Q: The target is a homeodomain phBC6A51-type domain-containing protein from a Poribacteria bacterium.

Target sequence: MRRLNTKNILTACEMSFAGKTDTEIATTLETSVSNVSRWRKNPIWIEFEQELITAHKESLLEAHRLATLED

Starting nanobody, numbered sequentially: QVQLQESGGGLVQAGGSLRLSCAASGSNIYLYSIGWYRQAPGKEREFVAGISYLDDTKYADSVKGRFTISRDNAKNTVYLQMNSLKPEDTAVYYCAVFRPSLGGGPDYNPRDAGYWGQGTQVTVSS

The predicted pose of the binder on its target:
């Protein structure tokens, strides 16, 4: 399927990474909980989630570096 | 590892148009936000335009209404359409890639860019 699902999958993955439940995601994106569950298995979700994890890890490492400078 | 290559620069008279391309390889651009920057001799690199992985666009005030950023994921390329060009637009133009972050898109701080292109010269004569 088409580009429309790509943006929804990226948004849903971002919401899940920020701690939103599948129900909250489904409500916001006007779709079903089962559709959100299906999106979690999509390669786009998996690839984007890895990018979010990498960016978050880099942010935590920088925060740790700054904290050790203050100590 | 994303590699970026800018193209489409050149010499143009004031009032003219150019379209810059930022072609990516090594990864898919639909995962990232892309920003265009420019640097004139003796000046700091400045933000021009950005497009998020959700296709939200952002422009510097100096180019609003004249420049348009767009993305073609199938071609793995971002475009900057530059209309009504002025001599003040003369610079080397660079594109940069940003990883996604919580909150939708980056602030386009150049220190946060993951990868940069090599640049393409745009010269606008009066």
């Amino acid at each position: 399927m088409r580009r429309l699902n790509t943006k929804n999958i990226l948004t849903a993955c971002e919401m899940s990474f920020a701690g939103k439940t599948d129900t909250e995601i489904a409500t916001t994106l006007e779709t079903s909980v089962s559709n959100v569950s299906r999106w979690r298995k999509n390669p786009i979700w998996i690839e984007f989630e890895q990018e979010l994890i990498t960016a978050h890890k880099e942010s935590l490492l920088e925060a740790h570096r700054l904290a050790t400078l203050e100590d | 590892q994303v590699q970026l290559q800018e193209s489409g620069g050149g010499l143009v008279q004031a009032g003219g148009s150019l379209r810059l391309s930022c072609a990516a390889s090594g990864s898919n651009i639909y995962l990232y936000s892309i920003g265009w920057y420019r640097q004139a001799p003796g000046k700091e690199r400045e933000f021009v335009a950005g497009i998020s992985y959700l296709d939200d666009t952002k422009y510097a005030d100096s180019v609003k209404g004249r420049f348009t950023i767009s993305r073609d994921n199938a071609k793995n390329t971002v475009y900057l359409q530059m209309n009504s060009l002025k001599p003040e637009d003369t610079a080397v133009y660079y594109c940069a890639v940003f990883r996604p972050s919580l909150g939708g898109g980056p602030d386009y701080n150049p220190r946060d860019a993951g990868y940069w292109g090599q640049g393409t010269q745009v010269t606008v004569s009066s």

A: Every structure and binding verdict here is a prediction from a modeled interface, not a measurement.

Q: Any binding penalty from Y53H in the nanobody's CDR2?

A: None is predicted, and no bonus either. Like tyrosine, histidine hydrogen-bonds to target E14 and rests against F48. It also contacts target L10 and E14, without evident gain, so the starting design remains the incumbent.

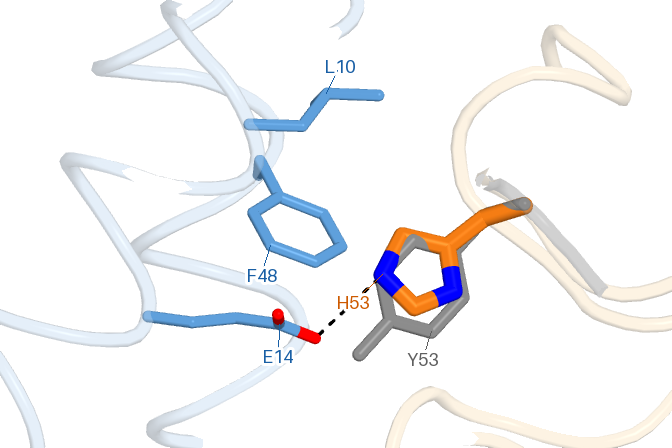
Y53H by target L10, E14 and F48, with the old side chain gray, the new orange and target residues blue. These views use one predicted model apiece and draw its polar contacts as dashes; the text counts only contacts that most of the models share.

Q: Does the CDR3 variant G104L hold onto the target as well as before?

A: Yes, about as well in the model. Glycine's backbone hydrogen bond to target E14 disappears and leucine only grazes that residue, suggesting the bond is dispensable. The incumbent stays.

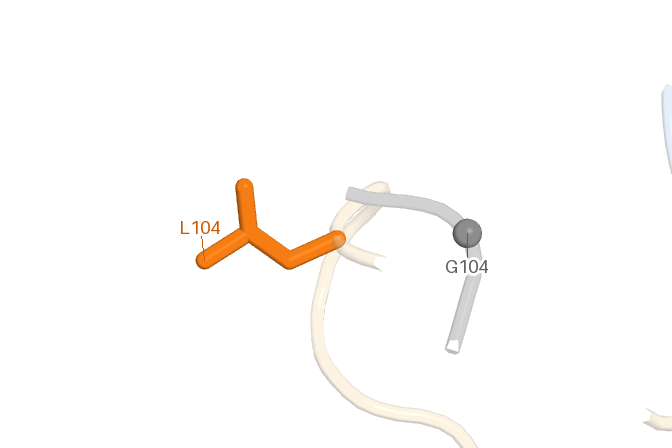
G104L, with the old binder overlaid on the new pose and no target residue near enough to draw.

Q: Would Y32R/L54I/S101F, one mutation per CDR, make binding worse or better?

A: Worse, by prediction. Binder Y32 hydrogen-bonds to target E51, L54 leans on target L10, and S101 skims target E14 and L52. The variant has no reliable pose, and the mutations can't be blamed individually.

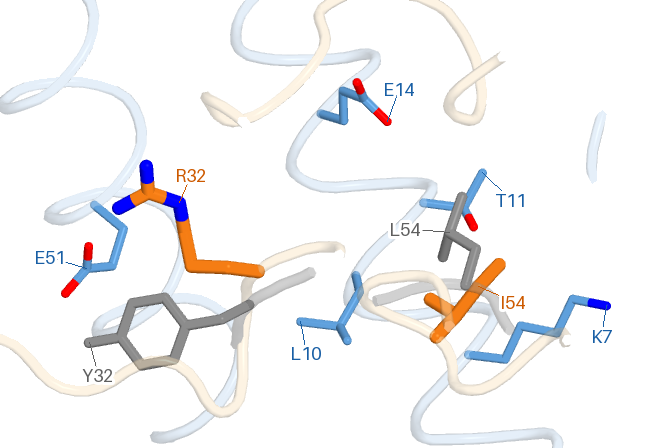
L54I and Y32R near target K7, L10, T11, E14 and E51.

Q: Would skipping N28Y/Y53W/L54R mean missing a better binder?

A: Yes, it is predicted to bind better and becomes the incumbent. Tryptophan gives up tyrosine's hydrogen bond to target E14 but spreads across L10, T11, E14 and F48. Arginine trades contact with target L10 for a salt bridge to E14 and a backbone hydrogen bond to K7. In CDR1, Y28 only brushes target E47, as asparagine did.

Elsewhere, binder Y30 gains contact with target T6 and loses its hydrogen bond to E47, while binder D55 stops packing against target K7. This trial alone can't apportion the credit.

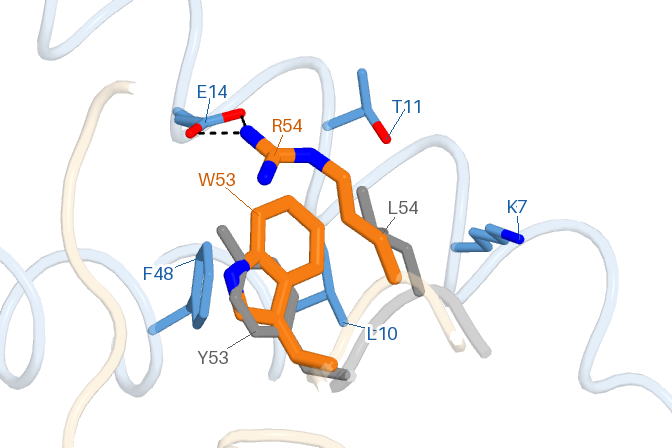
Y53W and L54R with target K7, L10, T11, E14 and F48.

Q: Does L31H in CDR1 make the association less stable?

A: Yes, predicted stability falls. Leucine lies against target E47 and F48, whereas the histidine variant can't be placed confidently. A polar ring may be a poor substitute for an aliphatic chain beside that phenylalanine.

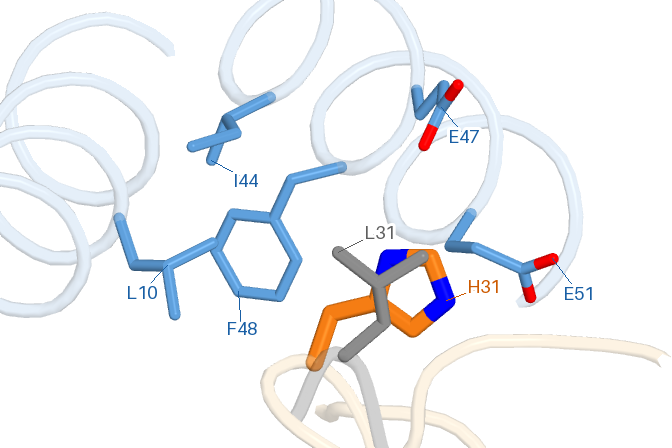
L31H near target L10, I44, E47, F48 and E51.

Q: Any penalty from Y30W, also in CDR1?

A: Yes, a predicted penalty. Tryptophan keeps tyrosine's contacts with target T6 and I44 and adds L10, so the contacts don't explain the decline. Touching more of the target needn't mean fitting it better.

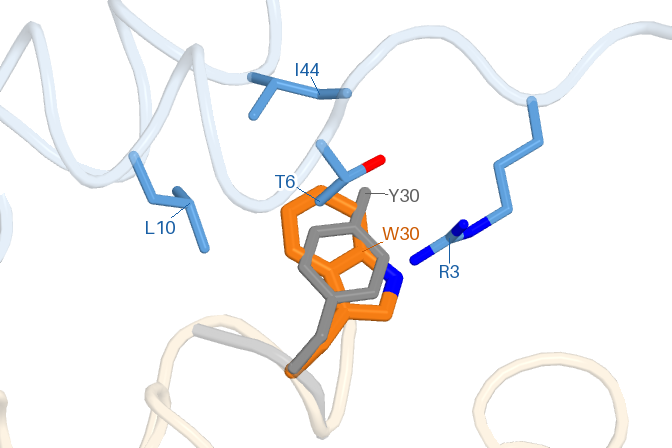
Y30W beside target R3, T6, L10 and I44.

Q: Does the L31V variant hold on as well as the incumbent?

A: No, its predicted hold is far weaker, with no dependable pose. Valine is hydrophobic but a carbon smaller than leucine, and may be too short to pack against target E47 and F48.

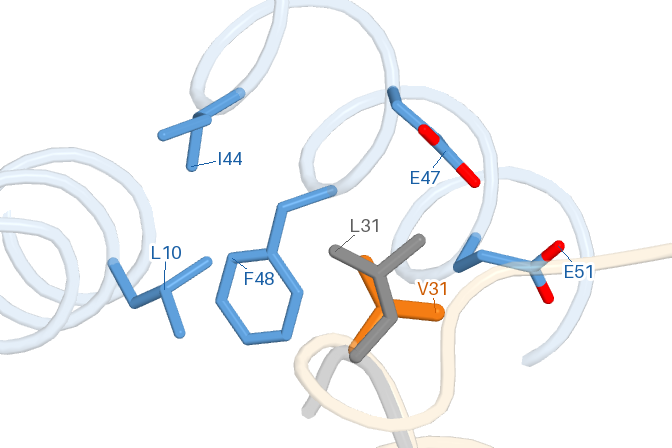
L31V near target L10, I44, E47, F48 and E51.

Q: Hypothetically, is R99S in CDR3 worse or better for binding?

A: Far worse in the prediction. Arginine forms a salt bridge with target E51 and lies along T54 and A55. Serine has neither the charge nor the reach, which may be why no convincing pose emerges.

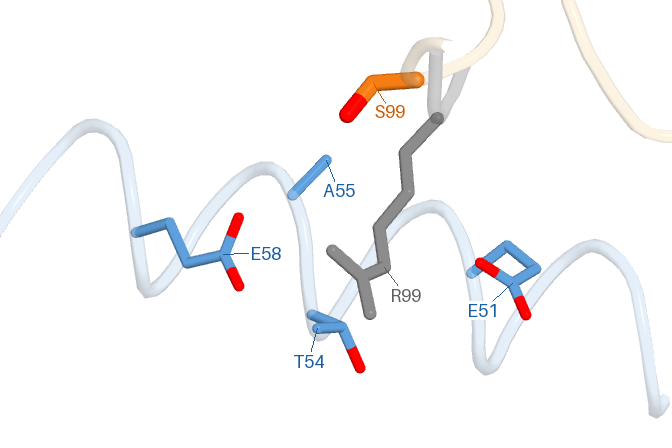
R99S, overlaid on the earlier pose, by target E51, T54, A55 and E58.

Q: I'm tempted to drop the reversion W53Y. Would I miss a better binder?

A: No, predicted binding declines sharply and the pose becomes uncertain. Tyrosine served in the starting design, but alongside binder Y28 and R54, tryptophan's broad coverage of target L10, T11, E14 and F48 appears essential.

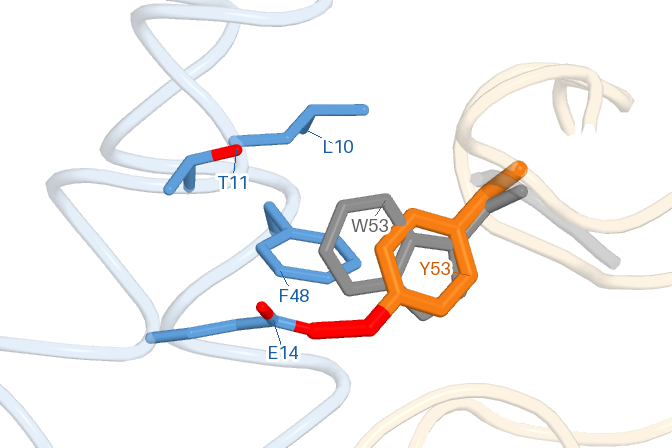
W53Y with target L10, T11, E14 and F48.

Q: Does W53F destabilize the association?

A: Yes, greatly, according to the model, which finds no reliable pose. Phenylalanine lacks tyrosine's hydroxyl yet also falls far short, suggesting that a single ring is too small to span target L10, T11, E14 and F48 here.

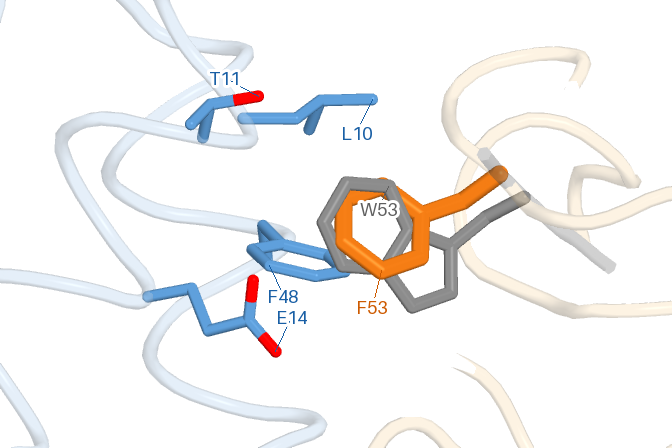
W53F with target L10, T11, E14 and F48.

Q: Is there a binding cost to L102T in CDR3?

A: Yes, a large predicted cost. Leucine covers target F17 and A18, a nonpolar patch on a helix. The variant can't be positioned with confidence, plausibly because the shorter, more polar threonine covers that patch poorly.

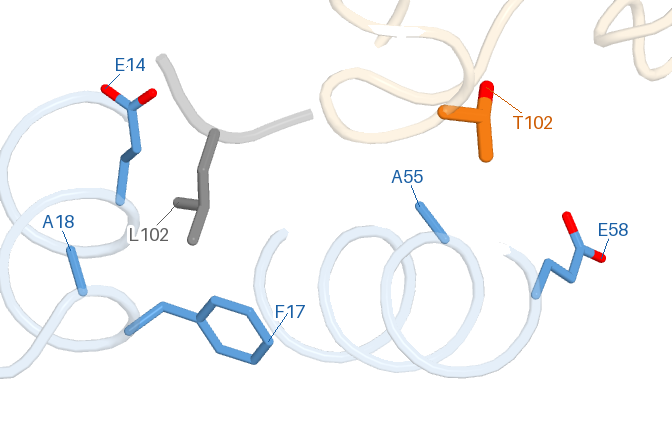
L102T, overlaid on the earlier pose, by target E14, F17, A18, A55 and E58.

Q: Does L31I/W53Y/L102G keep the incumbent's grip?

A: No, the modeled grip is far weaker, without a trustworthy pose. W53Y is already costly alone, and glycine leaves no side chain for target F17 and A18. The effect of isoleucine, replacing leucine beside target E47 and F48, can't be separated out.

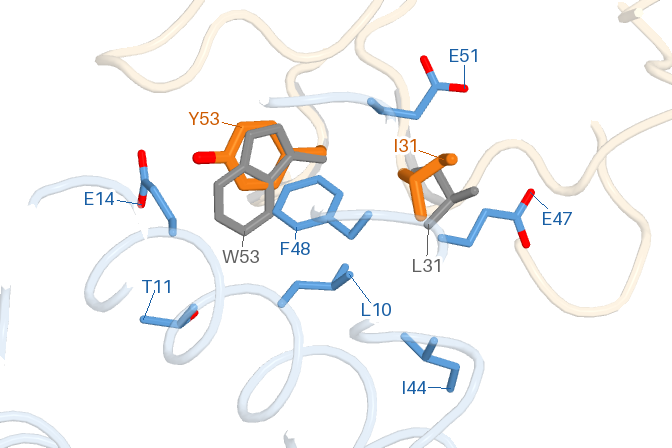
W53Y and L31I, overlaid on the earlier pose, near target L10, T11, E14, I44, E47, F48 and E51.

Q: Would Y30F make binding worse or better?

A: Better, as predicted, making it the new incumbent. Both rings sit against target T6 and I44, so the contacts show no cause. The tyrosine hydroxyl no longer bonds to target E47 in this background, and removing it may spare the cost of pulling a polar group from water.

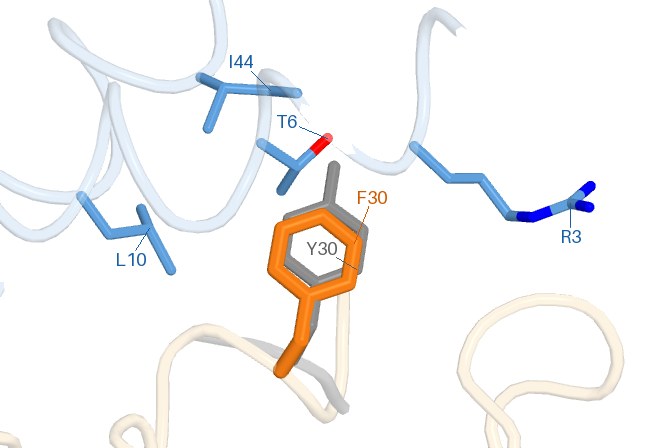
Y30F beside target R3, T6, L10 and I44.

Q: If I set aside S27Y/S101Q/L102F, do I lose a better binder?

A: No, binding is expected to drop steeply, and no pose is convincing. Binder S27 in CDR1 hydrogen-bonds to target E47, S101 grazes target L52, and L102 covers target F17 and A18. All three replacements are bulkier and could crowd the interface, but none is isolated.

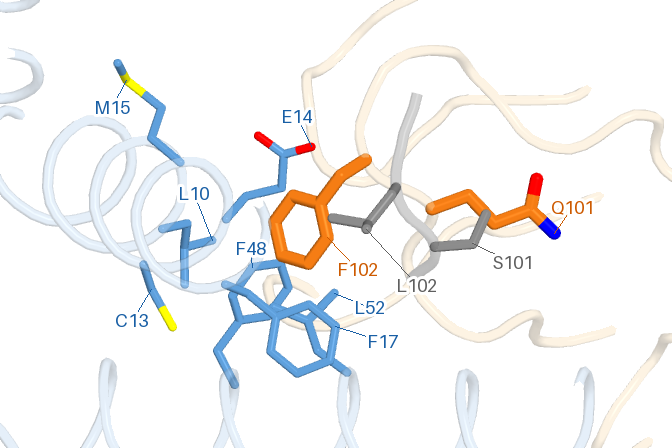
L102F and S101Q, overlaid on the earlier pose, near target L10, C13, E14, M15, F17, F48 and L52.

Q: Does W53L leave the complex less stable?

A: Yes, much less stable in the model. Leucine retains contact with target F48 but loses L10, T11 and E14. Hydrophobicity alone apparently can't replace tryptophan's breadth.

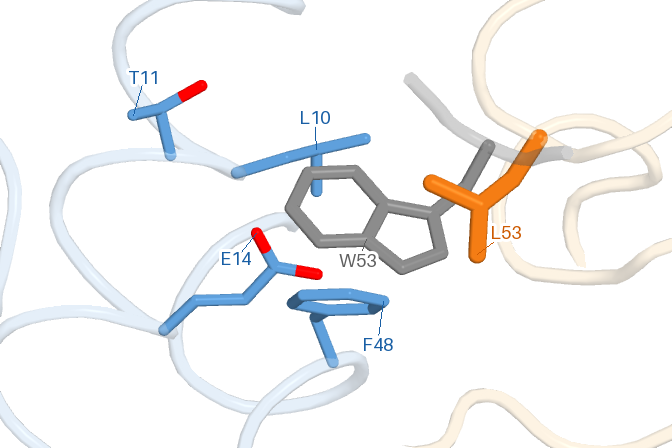
W53L with target L10, T11, E14 and F48.

Q: Any binding penalty from L31I by itself?

A: None; it's a predicted bonus, and this becomes the incumbent. Isoleucine meets target E47 and F48 just as leucine does, while binder Y28 now packs against target I44 and binder R99 against target E51. The same bulk, branched differently, may seat the loops more snugly. Its earlier pairing with W53Y and L102G gave no sign of this benefit.

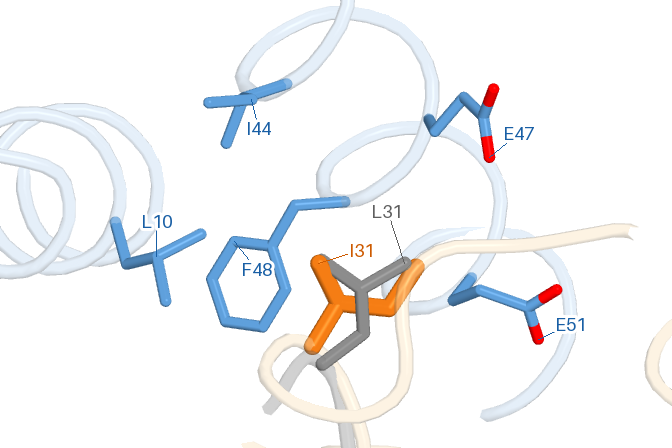
L31I near target L10, I44, E47, F48 and E51.

Q: Does F30R/I31L/P100A hold on as well as the incumbent?

A: No, it is predicted to hold far less well and has no credible pose. It puts a charge where binder F30 meets target T6 and I44, undoes the isoleucine gain, and removes the CDR3 proline ring that contacts target F48, E51 and L52. Each could contribute.

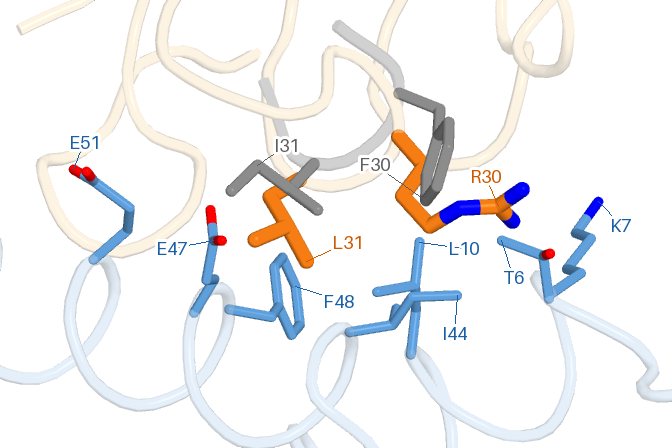
I31L and F30R, overlaid on the earlier pose, near target T6, K7, L10, I44, E47, F48 and E51.

Q: Which design is best overall?

A: The one carrying N28Y/Y30F/L31I/Y53W/L54R. Its predicted binding is far better than the starting nanobody's, with moderate confidence in the interface.

Final sequence: QVQLQESGGGLVQAGGSLRLSCAASGSYIFIYSIGWYRQAPGKEREFVAGISWRDDTKYADSVKGRFTISRDNAKNTVYLQMNSLKPEDTAVYYCAVFRPSLGGGPDYNPRDAGYWGQGTQVTVSS

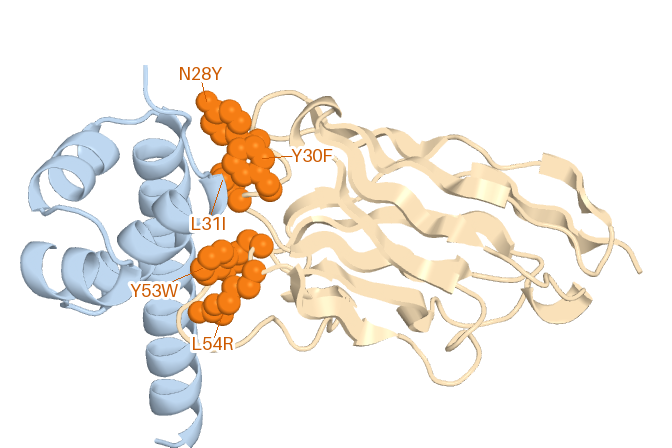
The final complex, with the target pale blue, the binder pale orange and side chains that differ from the start as orange spheres.

Q: What does this target want from a binder?

A: The predictions favor well-fitted hydrophobic side chains on its helices, flanked by complementary charges. Binder W53 spans target L10, T11, E14 and F48. Binder F30 suits target T6 and I44, binder I31 suits target E47 and F48, and binder L102 covers target F17 and A18. Binder R99 supplies a long, positive side chain for target E51.

Other contacts are less directly tested. Binder R54 and D55 form salt bridges with target E14 and K7 respectively, and binder S27 and Y32 hydrogen-bond to target E47 and E51 respectively. Binder Y28 rests on target I44 and E47, and binder P100 on target F48, E51 and L52.

In this framework of contacts, the predictions argue against shrinking binder position 53, putting short polar residues at 99 or 102, using valine or histidine at 31, or enlarging 30 to tryptophan.